Side-chain swaps in a minibinder against a Lentzea AraC family protein

The starting design is an 80-residue minibinder that sets a four-stranded sheet against its target, an AraC family ligand binding domain-containing protein from Lentzea.

Target: MTDLRPVVTASSEAAELPFLATTHRVLVPAAATGGALSALDAGIVPTGFAPPLHQHLSEHELFIVASGAVRFVAGDVTQVVEGSGMAFLPAREAHSFQVLHDAQMYVLTVPSGLALAGNYERFVMAVSALSGAAAPTDEELFGRLATLGAQHDIPIVGPPPQMQESA

Starting design: MKLLGSGLLRSMRFLAHFEFEDDDDRGEALLYRINGFYVAFFFDEDGDVYVVVLADDDDDEDEDDVFERLYELYRRRKRR

The two are predicted to dock like this:
Amino acid sequence: MTDLRPVVTASSEAAELPFLATTHRVLVPAAATGGALSALDAGIVPTGFAPPLHQHLSEHELFIVASGAVRFVAGDVTQVVEGSGMAFLPAREAHSFQVLHDAQMYVLTVPSGLALAGNYERFVMAVSALSGAAAPTDEELFGRLATLGAQHDIPIVGPPPQMQESA
Amino acid sequence: MKLLGSGLLRSMRFLAHFEFEDDDDRGEALLYRINGFYVAFFFDEDGDVYVVVLADDDDDEDEDDVFERLYELYRRRKRR
Repeated sequence: MTDLRPVVTASSEAAELPFLATTHRVLVPAAATGGALSALDAGIVPTGFAPPLHQHLSEHELFIVASGAVRFVAGDVTQVVEGSGMAFLPAREAHSFQVLHDAQMYVLTVPSGLALAGNYERFVMAVSALSGAAAPTDEELFGRLATLGAQHDIPIVGPPPQMQESA
Repeated sequence: MKLLGSGLLRSMRFLAHFEFEDDDDRGEALLYRINGFYVAFFFDEDGDVYVVVLADDDDDEDEDDVFERLYELYRRRKRR
């Protein structure tokens, strides 16, 4: 805290972490901020992507949508965020989203209590490591994602939300 | 999407959007105040993204002054 150096990262030089339909990159490791902040480049997330409903038990989450469009769902609230916009999802708020148009997204997390940030960052790293292993079915991959999520305080709590816009 | 807790929201704010241009670079930047840090995303004309993070306890600093400090760090990094 008293001896914090600036962090300056070129995303193109950060290591790639394959993550589902995207490639993530760690822009600001939690360790570089003493656990106060973690920031990831989620890459261009393709149209139609929708994760299962989930929550983060110990981190607040900020999505930055730099281009494209994303529909976020949290509880009773549904909101479309277009480029140069953001969505704040507090810890323990179950949420998901659906990408409406290929969207460049960034994910920042901060502690919601006494625990340090970095659980999402470590979850992404763990999922990235599965890319080197054969994952034969979508059902098996989903089970592994659910297990890894729970281990990183990111439980899956429901299916992807039903998206109504173009059906 | 709900924004929860005014105290927690004070720690995570969008501050400003800047456009920048100098001799051999142009682009846009998004400036945020997050949990004791100023964070800027610089999007250059080539489609590259740079993130600059600066720890600073002063929550009320002028946004233009903060941007100038973050921009100088961005420029130094980019010139390497």

The binder's fourth strand pairs with a target strand, its V49, V51 and V53 forming backbone hydrogen bonds with target S11, T9 and V7. Binder M12, F14, Y32, F41 and F43 cover a largely hydrophobic target surface that includes I64, M86, F88 and Y106. All structures and binding changes described here are computed predictions, not laboratory measurements.

Trial 1. Swapping L to K at position 3 and V to G at position 52 is predicted to weaken binding greatly. In the starting design, loop residue L3 rests on target F88 and fourth-strand V52 on target V8. The variant cannot be placed reliably. A charge beside an aromatic ring or a more flexible strand could each be responsible.

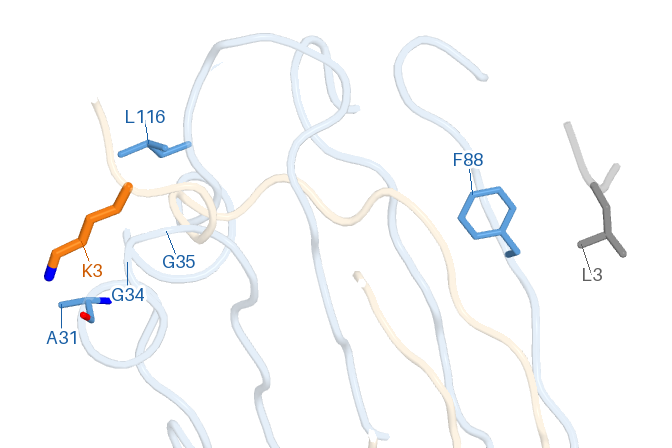
L to K at position 3, overlaid on the earlier pose, with the old side chain gray, the new one orange and target residues, including F88 and L116, blue. The close-ups each come from a single predicted structure, whose polar contacts are dashed; the text follows the consensus of the predictions, so the two can differ.

Trial 2. With N to E at position 35, the design is expected to be a much weaker binder. This loop asparagine hydrogen-bonds to the backbone of target A36, and no dependable pose emerges after the swap. Glutamate is longer, charged and lacks the amide donor, so it may be unable to keep that bond.

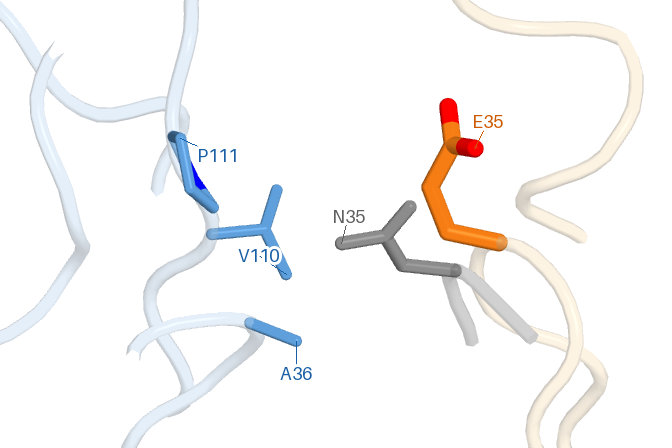
N to E at position 35, with target A36, V110 and P111.

Trial 3. Changing V to G at position 53 is predicted to weaken binding sharply. V53 pairs with the backbone of target V7 and nestles against V7 and V28. The variant's placement is uncertain, but glycine removes the side chain and probably loosens the pairing strand. The starting design remains the best design so far.

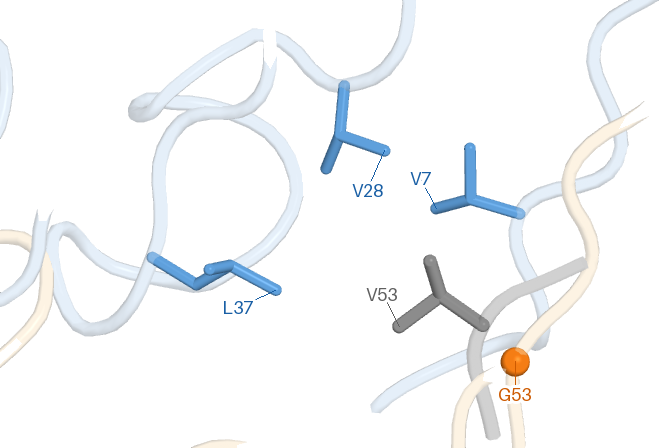
V to G at position 53, overlaid on the earlier pose, with target V7, V28 and L37.

Trial 4. The swap of F to Y at position 14 is predicted to strengthen binding. This first-strand ring shifts its contact from target M86 to S84, while binder F37 gains target L37 and binder V51 packs against target T9. Tyrosine keeps the ring and adds a hydroxyl that may suit the more polar surroundings of the serine. This becomes the best design so far.

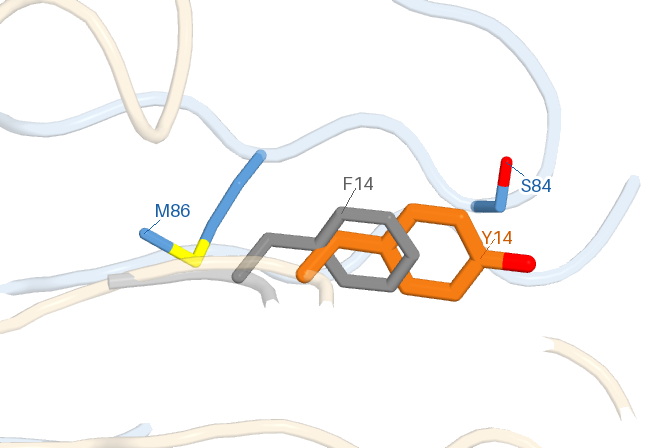
F to Y at position 14, with target S84 and M86.

Trial 5. Swapping A to G at position 55 is predicted to weaken binding. The fourth-strand alanine touches target L4, whereas glycine makes no lasting contact. Even a methyl group appears useful here, for packing or for steadying the strand, and alanine stays.

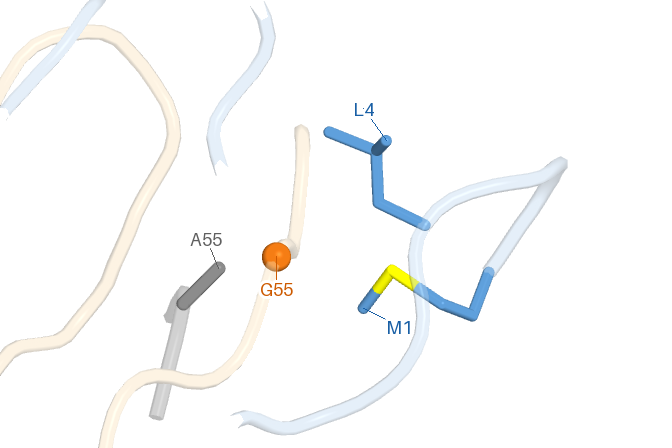
A to G at position 55, with target M1 and L4.

Trial 6. A variant with V to R at position 39 and V to A at position 49 is expected to be a far weaker binder. Third-strand V39 grazes target L37, and V49 pairs with the backbone of target S11. The variant has no reliable pose. Arginine may fit poorly beside leucine, and alanine favors strands less than valine, but these effects cannot be separated.

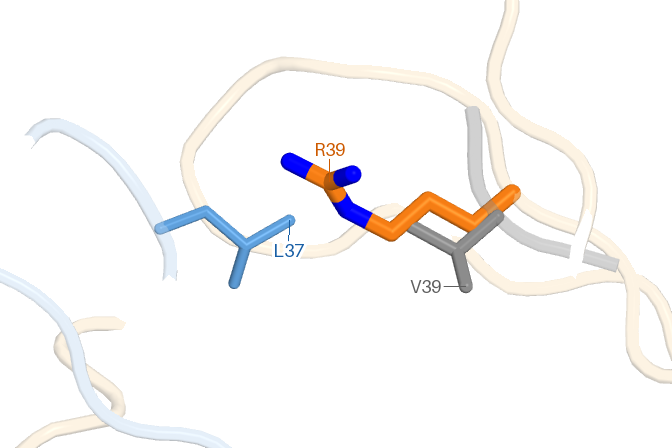
V to R at position 39, overlaid on the earlier pose, with target L37.

Trial 7. Changing F to Y at position 41 is predicted to weaken binding greatly. F41, in the third strand, lies against target I64 and Y106, while the tyrosine variant finds no convincing placement. The hydroxyl probably enters a hydrophobic site without room or a hydrogen-bond partner, in contrast to the same swap at position 14.

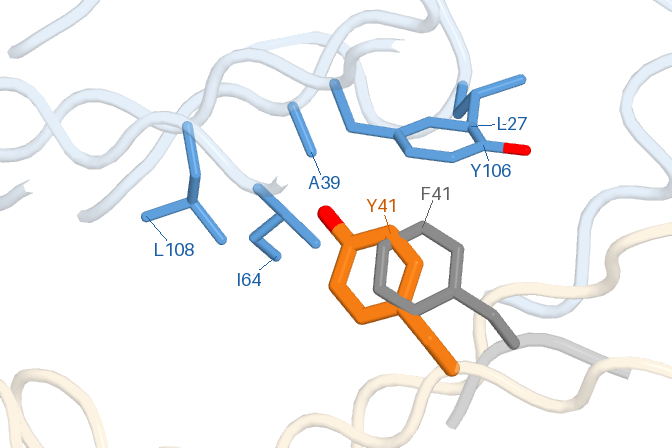
F to Y at position 41, with target residues including I64, Y106 and L108.

Trial 8. With Y to I at position 50, the design is expected to be a much weaker binder. Fourth-strand Y50 covers target A10, and the variant's contacts are unresolved. Isoleucine suits strands, so the loss may instead reflect the reach and flat surface of the missing ring.

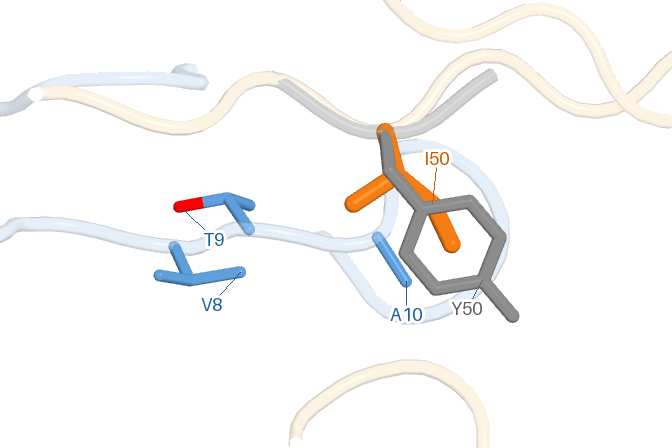
Y to I at position 50, overlaid on the earlier pose, with target V8, T9 and A10.

Trial 9. Swapping V to Y at position 51 is predicted to weaken binding severely. V51 sits midway along the paired strand, hydrogen-bonded to the backbone of target T9 and packed against T9 and L27. No trustworthy pose results, plausibly because tyrosine is too bulky to let the strands meet.

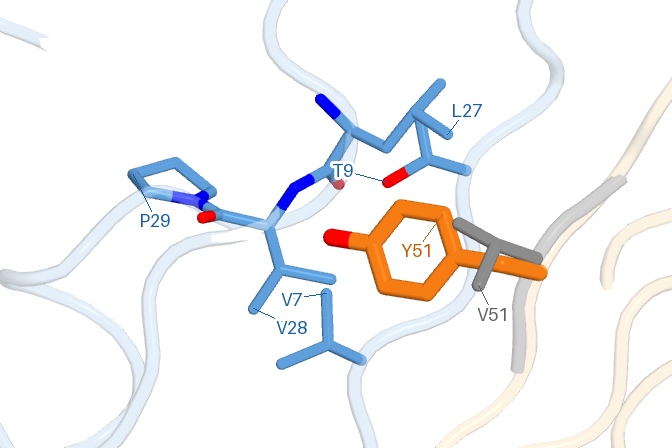
V to Y at position 51, overlaid on the earlier pose, with target residues including T9, L27 and V28.

Trial 10. Together, L to Y at position 4 and Y to L at position 14 are predicted to weaken binding. Binder position 4, in the N-terminal loop, moves from target Q79 to P90, and position 14 from target S84 to M86. Binder L9 and V51 also lose their packing against target F88 and T9, respectively. Giving up the favorable Y14 may contribute, though neither swap is tested alone.

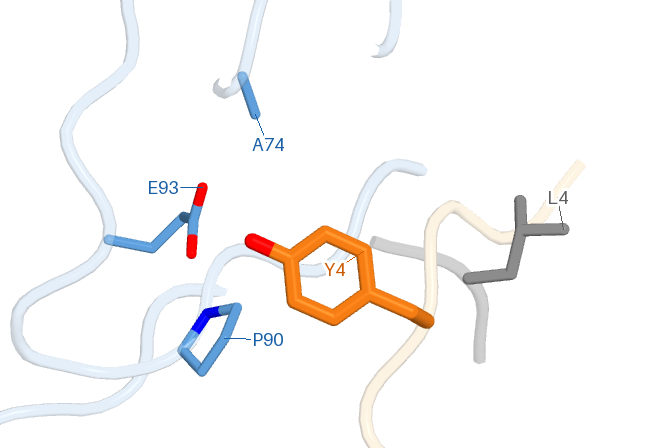
L to Y at position 4, with the old binder overlaid on the new pose near target A74, P90 and E93.

Trial 11. The swap of F to Y at position 43 is predicted to weaken binding greatly. Third-strand F43 meets target Y106, and the variant cannot be positioned with confidence. As at position 41, the site seems to have little tolerance for an added hydroxyl.

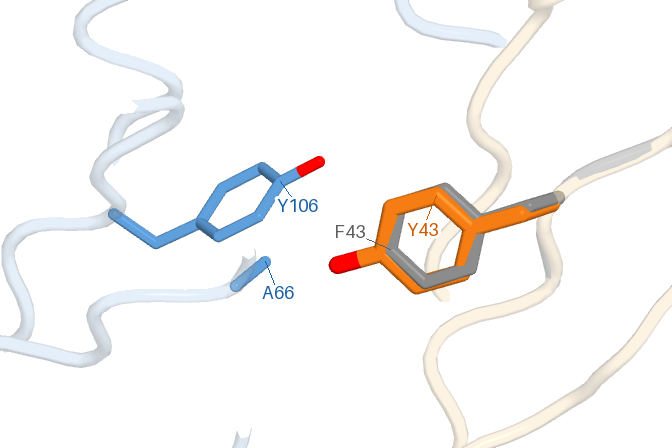
F to Y at position 43, overlaid on the earlier pose, with target A66 and Y106.

Trial 12. A design carrying L to V at position 54 and L to K at position 73 is expected to be a far weaker binder. Fourth-strand L54 and helical L73 both press against target P6. The variant's pose is uncertain, but a shorter side chain, a new charge or both could spoil the nonpolar cover over that proline.

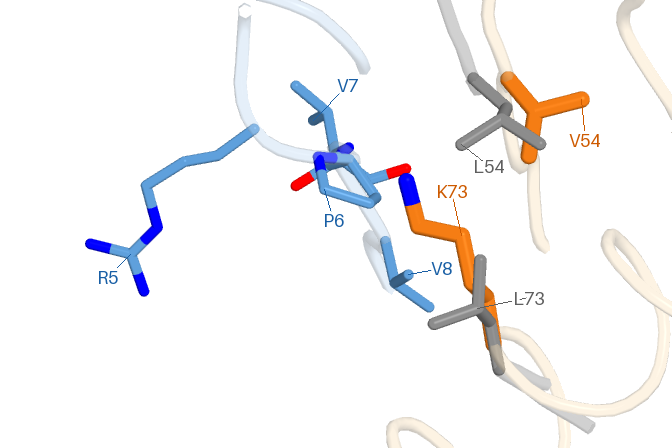
L to V at position 54 and L to K at position 73, overlaid on the earlier pose, with target R5, P6, V7 and V8.

Trial 13. Combining L to F at position 9 with F to I at position 43 is predicted to weaken binding sharply. Loop position 9 keeps its contact with target F88, but I43 loses target Y106 and finds no steady partner. New packing of binder V49 against target S11 does not compensate. Loss of the ring at position 43 is a plausible cause, although it is not isolated.

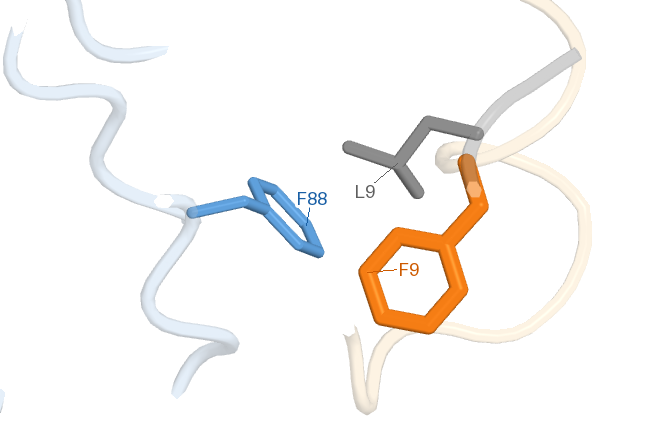
L to F at position 9, with target F88.

Trial 14. Changing L to P at position 9 is predicted to strengthen binding greatly. Proline keeps the contact with target F88 and adds H60. The binder's N-terminus also engages target M86, with M1 and L3 packing against it and K2 forming a backbone hydrogen bond. Binder F41 and V51 lose packing against target Y106 and T9, respectively. Proline restricts the backbone and may hold the loop in a shape that fits the target. It joins Y14 in the best design so far.

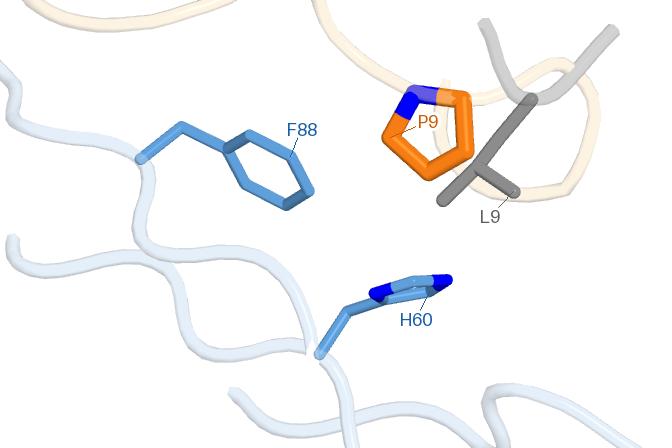
L to P at position 9, with the old binder overlaid on the new pose near target H60 and F88.

Trial 15. With L to V at position 4 and L to Y at position 73, the design is expected to be a stronger binder. Binder V4 retains leucine's contact with target Q79 and its backbone bonds to M86 and F88, and adds packing against V81 and A87. Y73 settles onto target P6 and V8, which leucine only brushes in the best design so far. Binder L3 gains target A87, and the backbones of G5 and S6 bond to target Q79 and F88. Valine may favor an extended chain while tyrosine supplies reach, but their shares are unknown. Both swaps are kept.

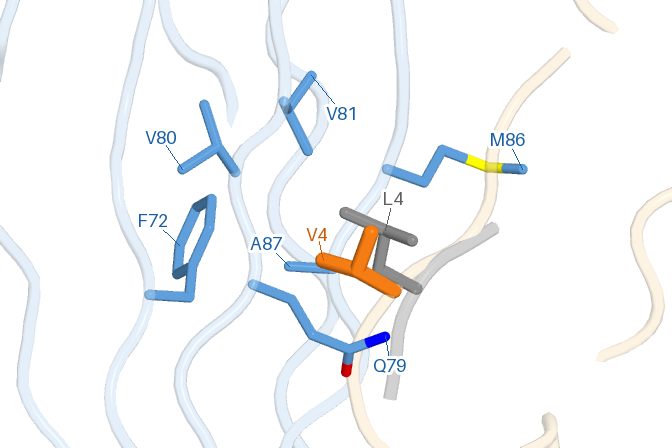
L to V at position 4, with target residues including Q79, V81, M86 and A87.

The best design overall carries L to V at position 4, L to P at position 9, F to Y at position 14 and L to Y at position 73. It is expected to be a much stronger binder than the starting design, and its interface is modelled with confidence.

Final design: MKLVGSGLPRSMRYLAHFEFEDDDDRGEALLYRINGFYVAFFFDEDGDVYVVVLADDDDDEDEDDVFERLYEYYRRRKRR

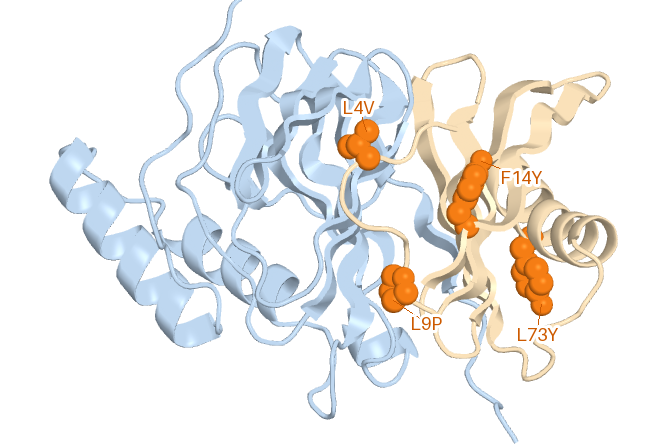
The final complex, with the target pale blue, the binder pale orange and side chains that differ from the start as orange spheres.

The predictions favor a binder that pairs its backbone with two stretches of the target, V7 to S11 and M86 to F88. Along the first, they favor compact valines at binder positions 49, 51 and 53, supported by Y50, V52, L54 and A55, with Y73 covering target P6 and V8. Along the second, they favor an N-terminal segment with V4 and a loop proline at position 9. The evidence for positions 4, 49, 52, 54 and 73 comes only from paired swaps.

Across the rest of the interface, the predictions favor phenylalanine at binder positions 41 and 43 near target Y106, and asparagine at position 35 for the backbone of target A36. Tyrosine is preferred at position 14, although it lies against target M86 in the final complex, so the S84 contact may not explain its advantage. The changes to avoid are glycine in the pairing strand, bulk at position 51, loss of the ring at 50, glutamate at 35, hydroxyls at 41 and 43 and, less certainly, charged side chains against the target's nonpolar patches.